Client: How does a nanobody grip a surface where nonpolar side chains lie among charged and polar ones, which are costly to bury without a partner? My target is an Imm53 family immunity protein from Actinoplanes, possibly one domain of it.

Target: MVLPDRVADDYFDYLANWYAAQCDDDWEHEFGIRLQTLDNPGWNLQIDLVGTELEGQVLGMTRRDLEGGGWIVVAADGALFEVSCDPMSLRLAIHEFKQLVESD

Starting nanobody: EVQLVESGGGLVQAGGSLRLSCVASGITLDDHWMAWYRQPPGNERDWVATIRRGNTEYADSVKGRFTVSRDNAKNTLYLQMNSLEPEDTATYYCWDFRNDIWGQGTLVTVSS

Predicted complex (target, then binder):
């Protein structure tokens, strides 16, 4: 058994499993997950909450400066979860979503 | 490529009003979380107001006096400031959530 890296948690697997759980031959035709790079630079992660158990969940917008000059911003308005972060903080961005899922 | 340029700051007497503008380029504002922050002299940057589509939120210190809005045709964010107080003296910045991009700021000085 060989893993590509030694991270104990694979946040991409978490995100993939959550996405698969939402797919019902209807939701995934209108909604989903969008991940893109930013000109800043950085990452932007958008996750549709409509039609999921997270619909209606609100997070007030927060911005955090991180060690080493990193940054992350998080918000949710009940329909959309959105995170932006510096190029090296994508794991943290996915962790923020995991926290939203698990905080209820 | 993403740029935010604030304008409309100046010197105003207490009780007065100002309207700040933030013109964006390289993004389309209509689907972005946008915010106004302010930095009083010698202090840290404080959140003032947030807008996304029709949803707005305000810091307690400005509720009822400040209004954030946007004009998507002009790709411009506004902050209408009424009943200004000396404590509102600060450099005001607009900020784009998605890209974490700040403008250069516009100075508002409220004299008693």
């Amino acid at each position: 058994m060989v893993l590509p890296d030694r991270v104990a948690d694979d946040y991409f697997d978490y995100l993939a499993n959550w996405y698969a759980a939402q797919c019902d031959d209807d939701w995934e035709h209108e909604f989903g997950i969008r991940l893109q790079t930013l000109d800043n630079p950085g990452w932007n992660l958008q996750i549709d909450l409509v039609g999921t158990e997270l619909e209606g969940q609100v997070l007030g917008m927060t911005r955090r400066d991180l060690e080493g000059g990193g940054w992350i911003v998080v918000a949710a308005d009940g329909a959309l979860f959105e995170v932006s972060c510096d190029p090296m903080s994508l794991r943290l961005a996915i962790h923020e979503f995991k926290q939203l899922v698990e905080s209820d | 490529e993403v740029q935010l340029v604030e304008s409309g700051g100046g010197l105003v007497q207490a009780g007065g009003s100002l309207r700040l503008s933030c013109v964006a380029s390289g993004i389309t504002l209509d689907d972005h979380w946008m915010a106004w922050y302010r930095q009083p002299p010698g202090n840290e940057r404080d959140w003032v107001a947030t807008i996304r589509r029709g949803n707005t939120e305000y810091a307690d210190s400005v509720k009822g006096r400040f209004t954030v809005s946007r004009d998507n045709a002009k790709n411009t964010l506004y902050l209408q400031m009424n009943s200004l107080e000396p404590e509102d003296t600060a450099t005001y910045y607009c900020w784009d959530f998605r890209n974490d991009i700040w403008g250069q700021g516009t100075l508002v000085t409220v004299s008693s």

Consultant: It has to cover the former while satisfying the latter. All structures and outcomes here are a model's predictions, not measurements, and real binding may differ. Numbering is sequential along each chain, with no antibody scheme.

The site is mostly strands, bordered by loops. The target offers nonpolar Met61, Val73 and Ala75, acidic Asp77 and Glu82, basic Arg63 and polar Asn40. The starting binder, our first incumbent, meets it largely through CDR3, with Trp33 from CDR1 and Arg52 from CDR2.

Client: What does p.Asp100Asn do? This CDR3 aspartate forms a salt bridge with the target's Arg63 and rests against Trp71.

Consultant: It is predicted to be beneficial and becomes the incumbent. Asn100 gives up the salt bridge, keeps Trp71 and makes a backbone hydrogen bond to the target's Asn40. A neutral amide may be easier to bury here than a carboxylate.

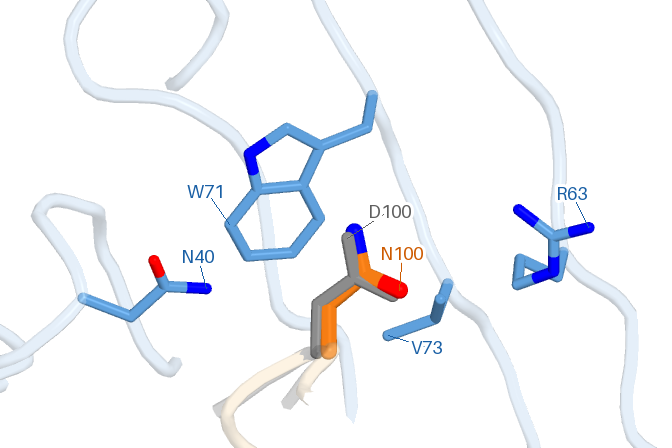
The p.Asp100Asn site, with the old side chain gray, the new one orange, and target residues Asn40, Arg63, Trp71 and Val73 blue. Throughout, dashed lines are the polar contacts of just the one model drawn; the text counts only contacts that most of the models share.

Client: And p.Asn99Ser next door, where asparagine has a backbone hydrogen bond to the target's Asn40?

Consultant: That mutant comes out behind in the prediction, so Asn99 stays. Serine makes the same bond, leaving the drop unexplained by the contacts.

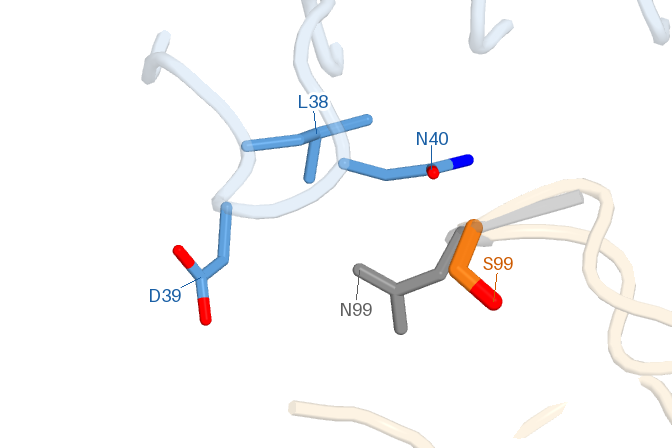
The p.Asn99Ser site beside target residues Leu38, Asp39 and Asn40.

Client: Consider p.Trp95Lys/p.Arg98Thr/p.Ile101Leu, all in CDR3. Trp95 lies against the target's Met61, Arg63 and Val73. Arg98 touches Asn44, pairs with Glu82 and has a backbone bond to Ser84, while Ile101 touches Asn40.

Consultant: It is far less likely to bind, by the model, and is dropped. No reliable docking emerges. Losing both an aromatic contact and a salt bridge could be responsible, but no single mutation can be blamed.

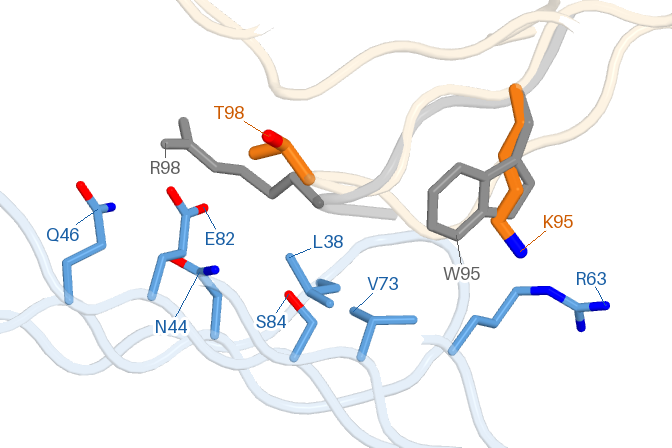
The p.Trp95Lys and p.Arg98Thr sites overlaid on the incumbent's pose, near target residues Arg63, Val73 and Glu82.

Client: What about p.Asn100Thr, replacing the asparagine that contacts the target's Asn40 and Trp71?

Consultant: It is predicted to bind much worse, so Asn100 remains. Threonine keeps both partners and even adds a hydrogen bond to Asn40. Elsewhere some contacts form and others vanish, including the binder's Trp95 against the target's Arg63. The branched side chain might shift the loop, but the contacts hardly account for so large a fall.

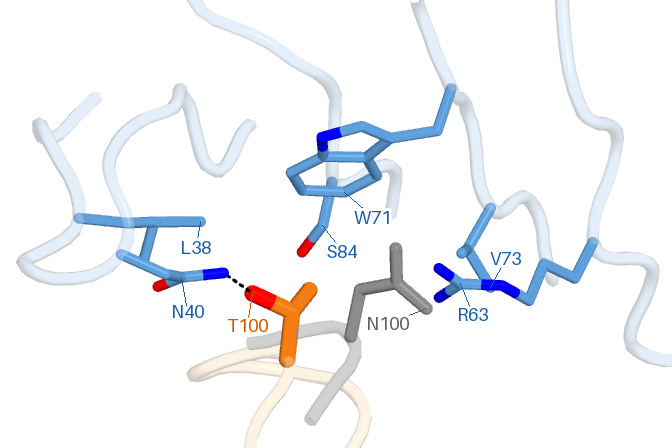
The p.Asn100Thr site with target residues Leu38, Asn40, Arg63 and Trp71.

Client: How does p.Arg98Glu fare? The arginine has the target's Glu82 as its ionic partner, and also contacts Asn44 and Ser84.

Consultant: The reversal is predicted to impair binding and is not kept. Glu98 retains Asn44 and the backbone bond to Ser84, and adds Leu38. However, it sits close to Glu82, probably turning attraction into repulsion.

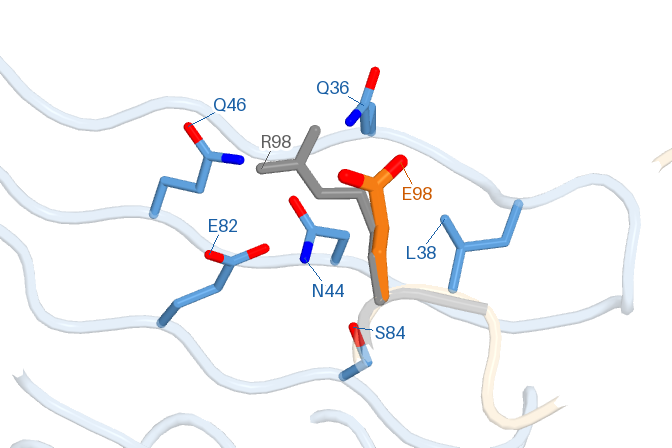
The p.Arg98Glu site with target residues Leu38, Asn44, Glu82 and Ser84.

Client: And p.Asp30Glu in CDR1, where aspartate has no stable contact with the target?

Consultant: It is predicted to be neutral, and the incumbent stands. Glutamate finds no lasting partner either, as might be expected of a conservative change outside the interface.

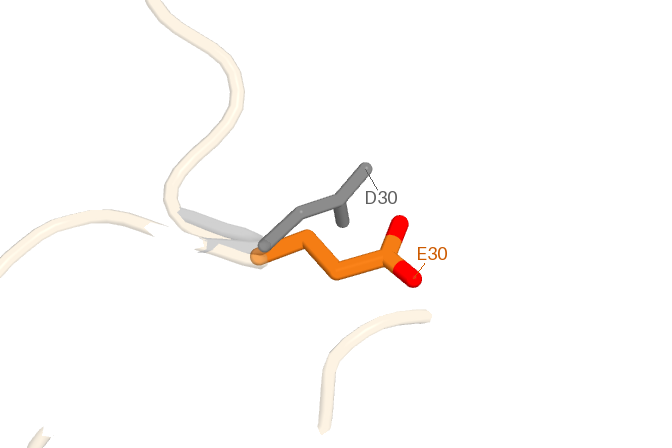
The p.Asp30Glu site, with no target residue near enough to be drawn.

Client: Suppose p.Asn99Ile replaces the asparagine whose backbone bond goes to the target's Asn40.

Consultant: It comes out level in the prediction, so Asn99 stays. The bond survives with a nonpolar side chain, suggesting that it does not need the amide.

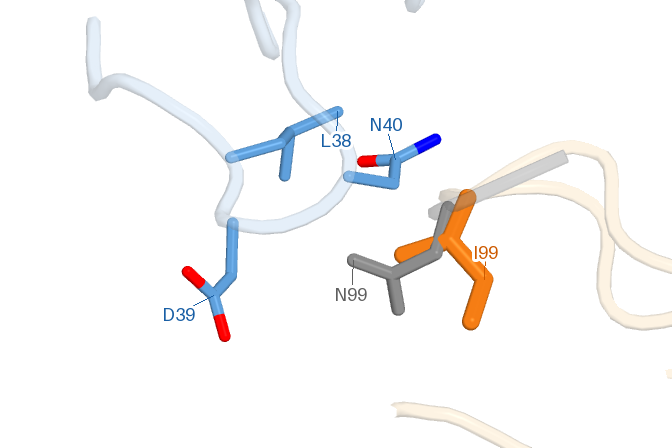
The p.Asn99Ile site near target residues Leu38, Asp39 and Asn40.

Client: Take p.Trp33Phe/p.Phe97Met/p.Asn99Ser. Trp33 covers the target's Ala75, Ala76, Asp77 and Glu82. Phe97, in CDR3, meets Met61, Val73, Val74, Ala75 and Glu82, and Asn99 bonds to Asn40.

Consultant: This mutant is predicted to bind better, and all three mutations pass into the incumbent. Phe33 keeps tryptophan's partners and adds Met61 and Leu80. Met97 leaves Met61 but gains Val83 and a backbone bond to Ser84, which the binder's Arg98 loses. Ser99 holds Asn40, and the binder's Asn55 now hydrogen bonds to Asp77.

A smaller ring and a flexible methionine may fit the strands more closely together. Neither is tested alone, so neither can take the credit, and serine by itself was unfavorable earlier.

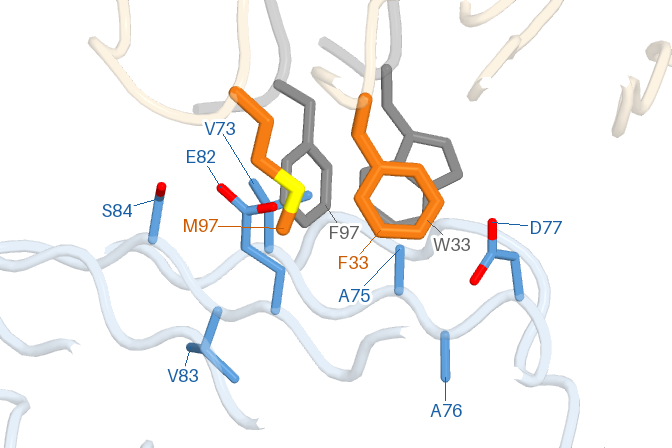
The p.Trp33Phe and p.Phe97Met sites with target residues Val73, Ala75, Asp77, Glu82 and Ser84.

Client: What of p.Ile101Gln? The isoleucine now only grazes the target's Asn40.

Consultant: Predicted binding is about unchanged, and Ile101 is retained. Glutamine makes a hydrogen bond to the target's Asp39, but at the rim such a bond may be worth little more than the bonds to water it replaces.

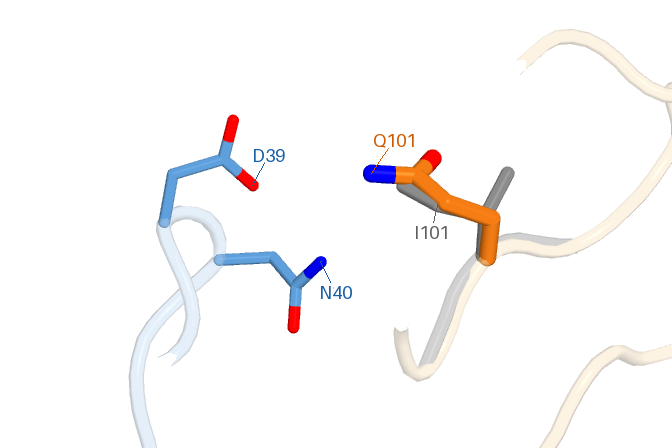
The p.Ile101Gln site beside target residues Asp39 and Asn40.

Client: And p.Arg98Tyr? In this incumbent, arginine lies against the target's Gln46, hydrogen bonds to it and pairs with Glu82.

Consultant: It is predicted to be strongly deleterious, so Arg98 stays. The model cannot place the mutant with any certainty. Presumably a rigid, uncharged ring cannot replace a flexible, positive side chain that serves both partners.

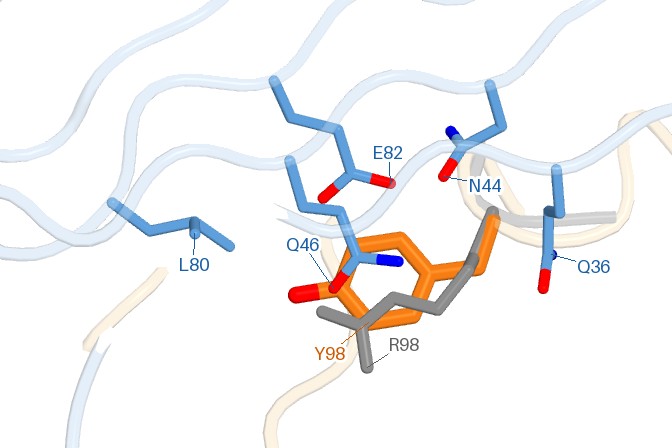
The p.Arg98Tyr site overlaid on the incumbent's pose, with target residues Asn44, Gln46 and Glu82.

Client: How about p.Phe33Val? The ring spans the target's Met61, Ala75, Ala76, Asp77, Leu80 and Glu82.

Consultant: That falls far behind in the prediction and is discarded. Valine merely brushes Met61. The binder's Arg52 also loses Leu80 and its salt bridge to Asp77, which the binder's Arg53 takes over. Valine is nonpolar but seems too small to cover this patch or support its neighbors.

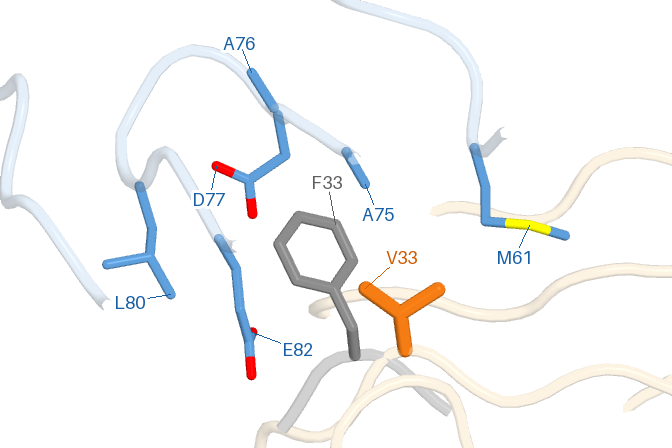
The p.Phe33Val site with target residues Met61, Ala75, Asp77 and Leu80.

Client: What happens with p.Asn55Tyr in CDR2, where asparagine touches and hydrogen bonds to the target's Asp77?

Consultant: It is more likely to bind, by the model, and takes over as incumbent. Tyr55 loses the hydrogen bond but lies against both Asp77 and the target's Val58. Covering that nonpolar loop residue probably outweighs the lost bond.

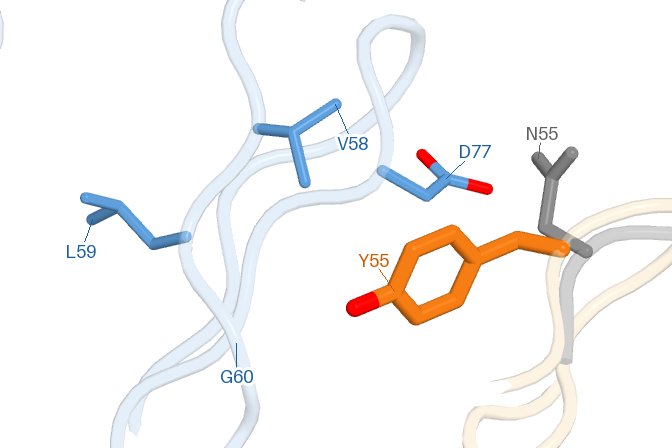
The p.Asn55Tyr site with target residues Val58, Leu59, Gly60 and Asp77.

Client: Consider p.Phe33Glu/p.Glu57His/p.Ile101Asn. Phe33 covers the patch around the target's Ala75, and Ile101 skims Asn40. Glu57, in CDR2, touches the target's Gly60 and hydrogen bonds to the backbone of Met61.

Consultant: The combination is predicted to impair binding severely and is set aside. It yields no trustworthy arrangement of the complex. Putting an acid in place of the ring, near Asp77 and Glu82, is a plausible cause, though the other mutations may contribute.

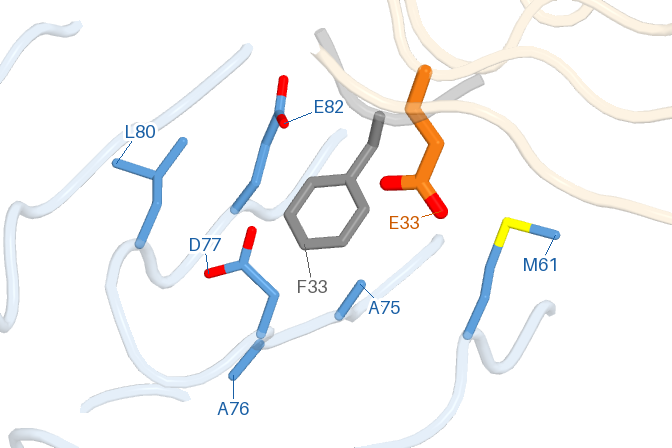
The p.Phe33Glu site with target residues Met61, Ala75, Asp77 and Glu82.

Client: What if p.Ser99Asn restores the original residue? Serine currently supplies the backbone bond to the target's Asn40.

Consultant: The prediction is essentially the same, so Ser99 stays. Asparagine makes that bond too. Serine's earlier disadvantage apparently depends on its surroundings, and it seems an unlikely source of the gain when it arrived with Phe33 and Met97.

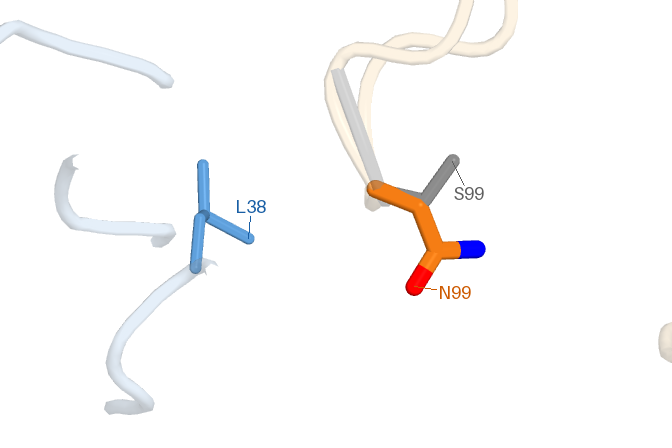
The p.Ser99Asn site near the target's Leu38.

Client: And p.Tyr55Phe, removing the hydroxyl from the ring that rests on the target's Val58 and Asp77?

Consultant: This is predicted to be neutral, and tyrosine is kept. Phenylalanine touches the same residues, which suggests that the ring does the work.

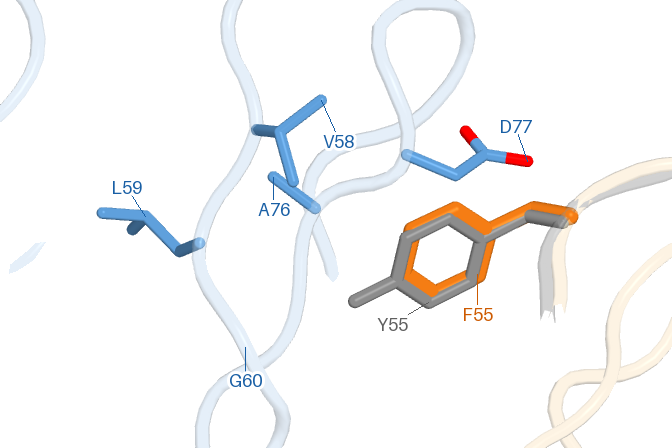
The p.Tyr55Phe site with target residues Val58, Gly60 and Asp77.

Client: Take p.Arg98Glu/p.Ser99Ala/p.Asn100Thr. Arg98 engages the target's Gln46 and Glu82. Ser99 and Asn100 both bond to Asn40, and Asn100 also touches Trp71.

Consultant: It is predicted to bind worse, leaving the incumbent in place. Glu98 hydrogen bonds to the target's Gln36 and Gln46 but again sits near Glu82. Ala99 has only a faint contact with Asn40, while Thr100 keeps its bonds there, retains Trp71 and adds Leu38.

Charge repulsion may contribute, but the effects cannot be separated. The drop is smaller than for threonine alone in an earlier incumbent, so these penalties do not simply add up.

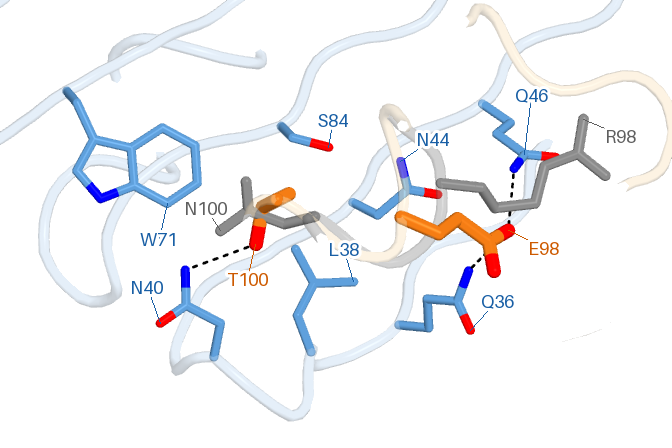
The p.Arg98Glu and p.Asn100Thr sites with target residues Gln36, Asn40, Gln46 and Trp71.

Client: What does p.Arg52Lys do? This CDR2 arginine lies against the target's Asp77 and Leu80, forming a salt bridge with the aspartate.

Consultant: It is much less likely to bind, by the model, so Arg52 remains. Lysine keeps the salt bridge but misses Leu80, and the binder's Phe33 loses Met61, Ala76 and Leu80. New contacts around CDR3 do not compensate. Charge alone appears insufficient, and arginine's broad, flat end may help seat the neighboring ring.

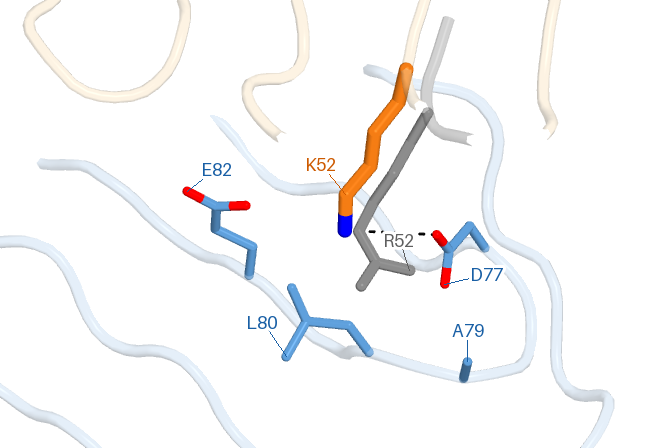
The p.Arg52Lys site with target residues Asp77, Ala79, Leu80 and Glu82.

Client: Which design is best overall?

Consultant: The one carrying p.Trp33Phe/p.Asn55Tyr/p.Phe97Met/p.Asn99Ser/p.Asp100Asn. It is predicted to bind far better than the start, with a confidently modelled interface.

Its sequence: EVQLVESGGGLVQAGGSLRLSCVASGITLDDHFMAWYRQPPGNERDWVATIRRGYTEYADSVKGRFTVSRDNAKNTLYLQMNSLEPEDTATYYCWDMRSNIWGQGTLVTVSS

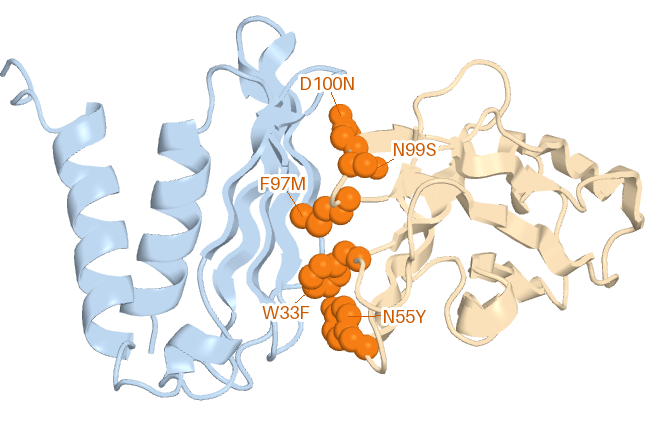
The whole final complex, with the target pale blue, the binder pale orange and side chains that differ from the start as orange spheres.

Client: So what does this target want from a binder?

Consultant: The predictions favor broad coverage of its nonpolar patches, with arginines meeting its acids. That means an aromatic ring at binder position 33 over the target's Met61, Ala75 and Leu80, and another at 55, tyrosine or phenylalanine, against Val58. The binder's Trp95 and Met97 cover the strands around Val73, and its Glu57 bonds to the backbone of Met61, though none of these is tested alone.

The binder's Arg52 suits the target's Asp77 and Leu80, and its Arg98 suits Glu82 and Gln46. Asparagine is preferred at binder position 100, beside the target's Asn40 and Trp71. Position 99 contributes mainly a backbone bond and allows some variety, while 30 and 101 tolerate the single changes tried.

The predictions argue against a small side chain at 33, and probably an acid there, as well as lysine at 52, glutamate or tyrosine at 98, and threonine at 100. They also caution against judging by polar bonds alone, since a design can give up a salt bridge and come out ahead, or keep one and fall far behind.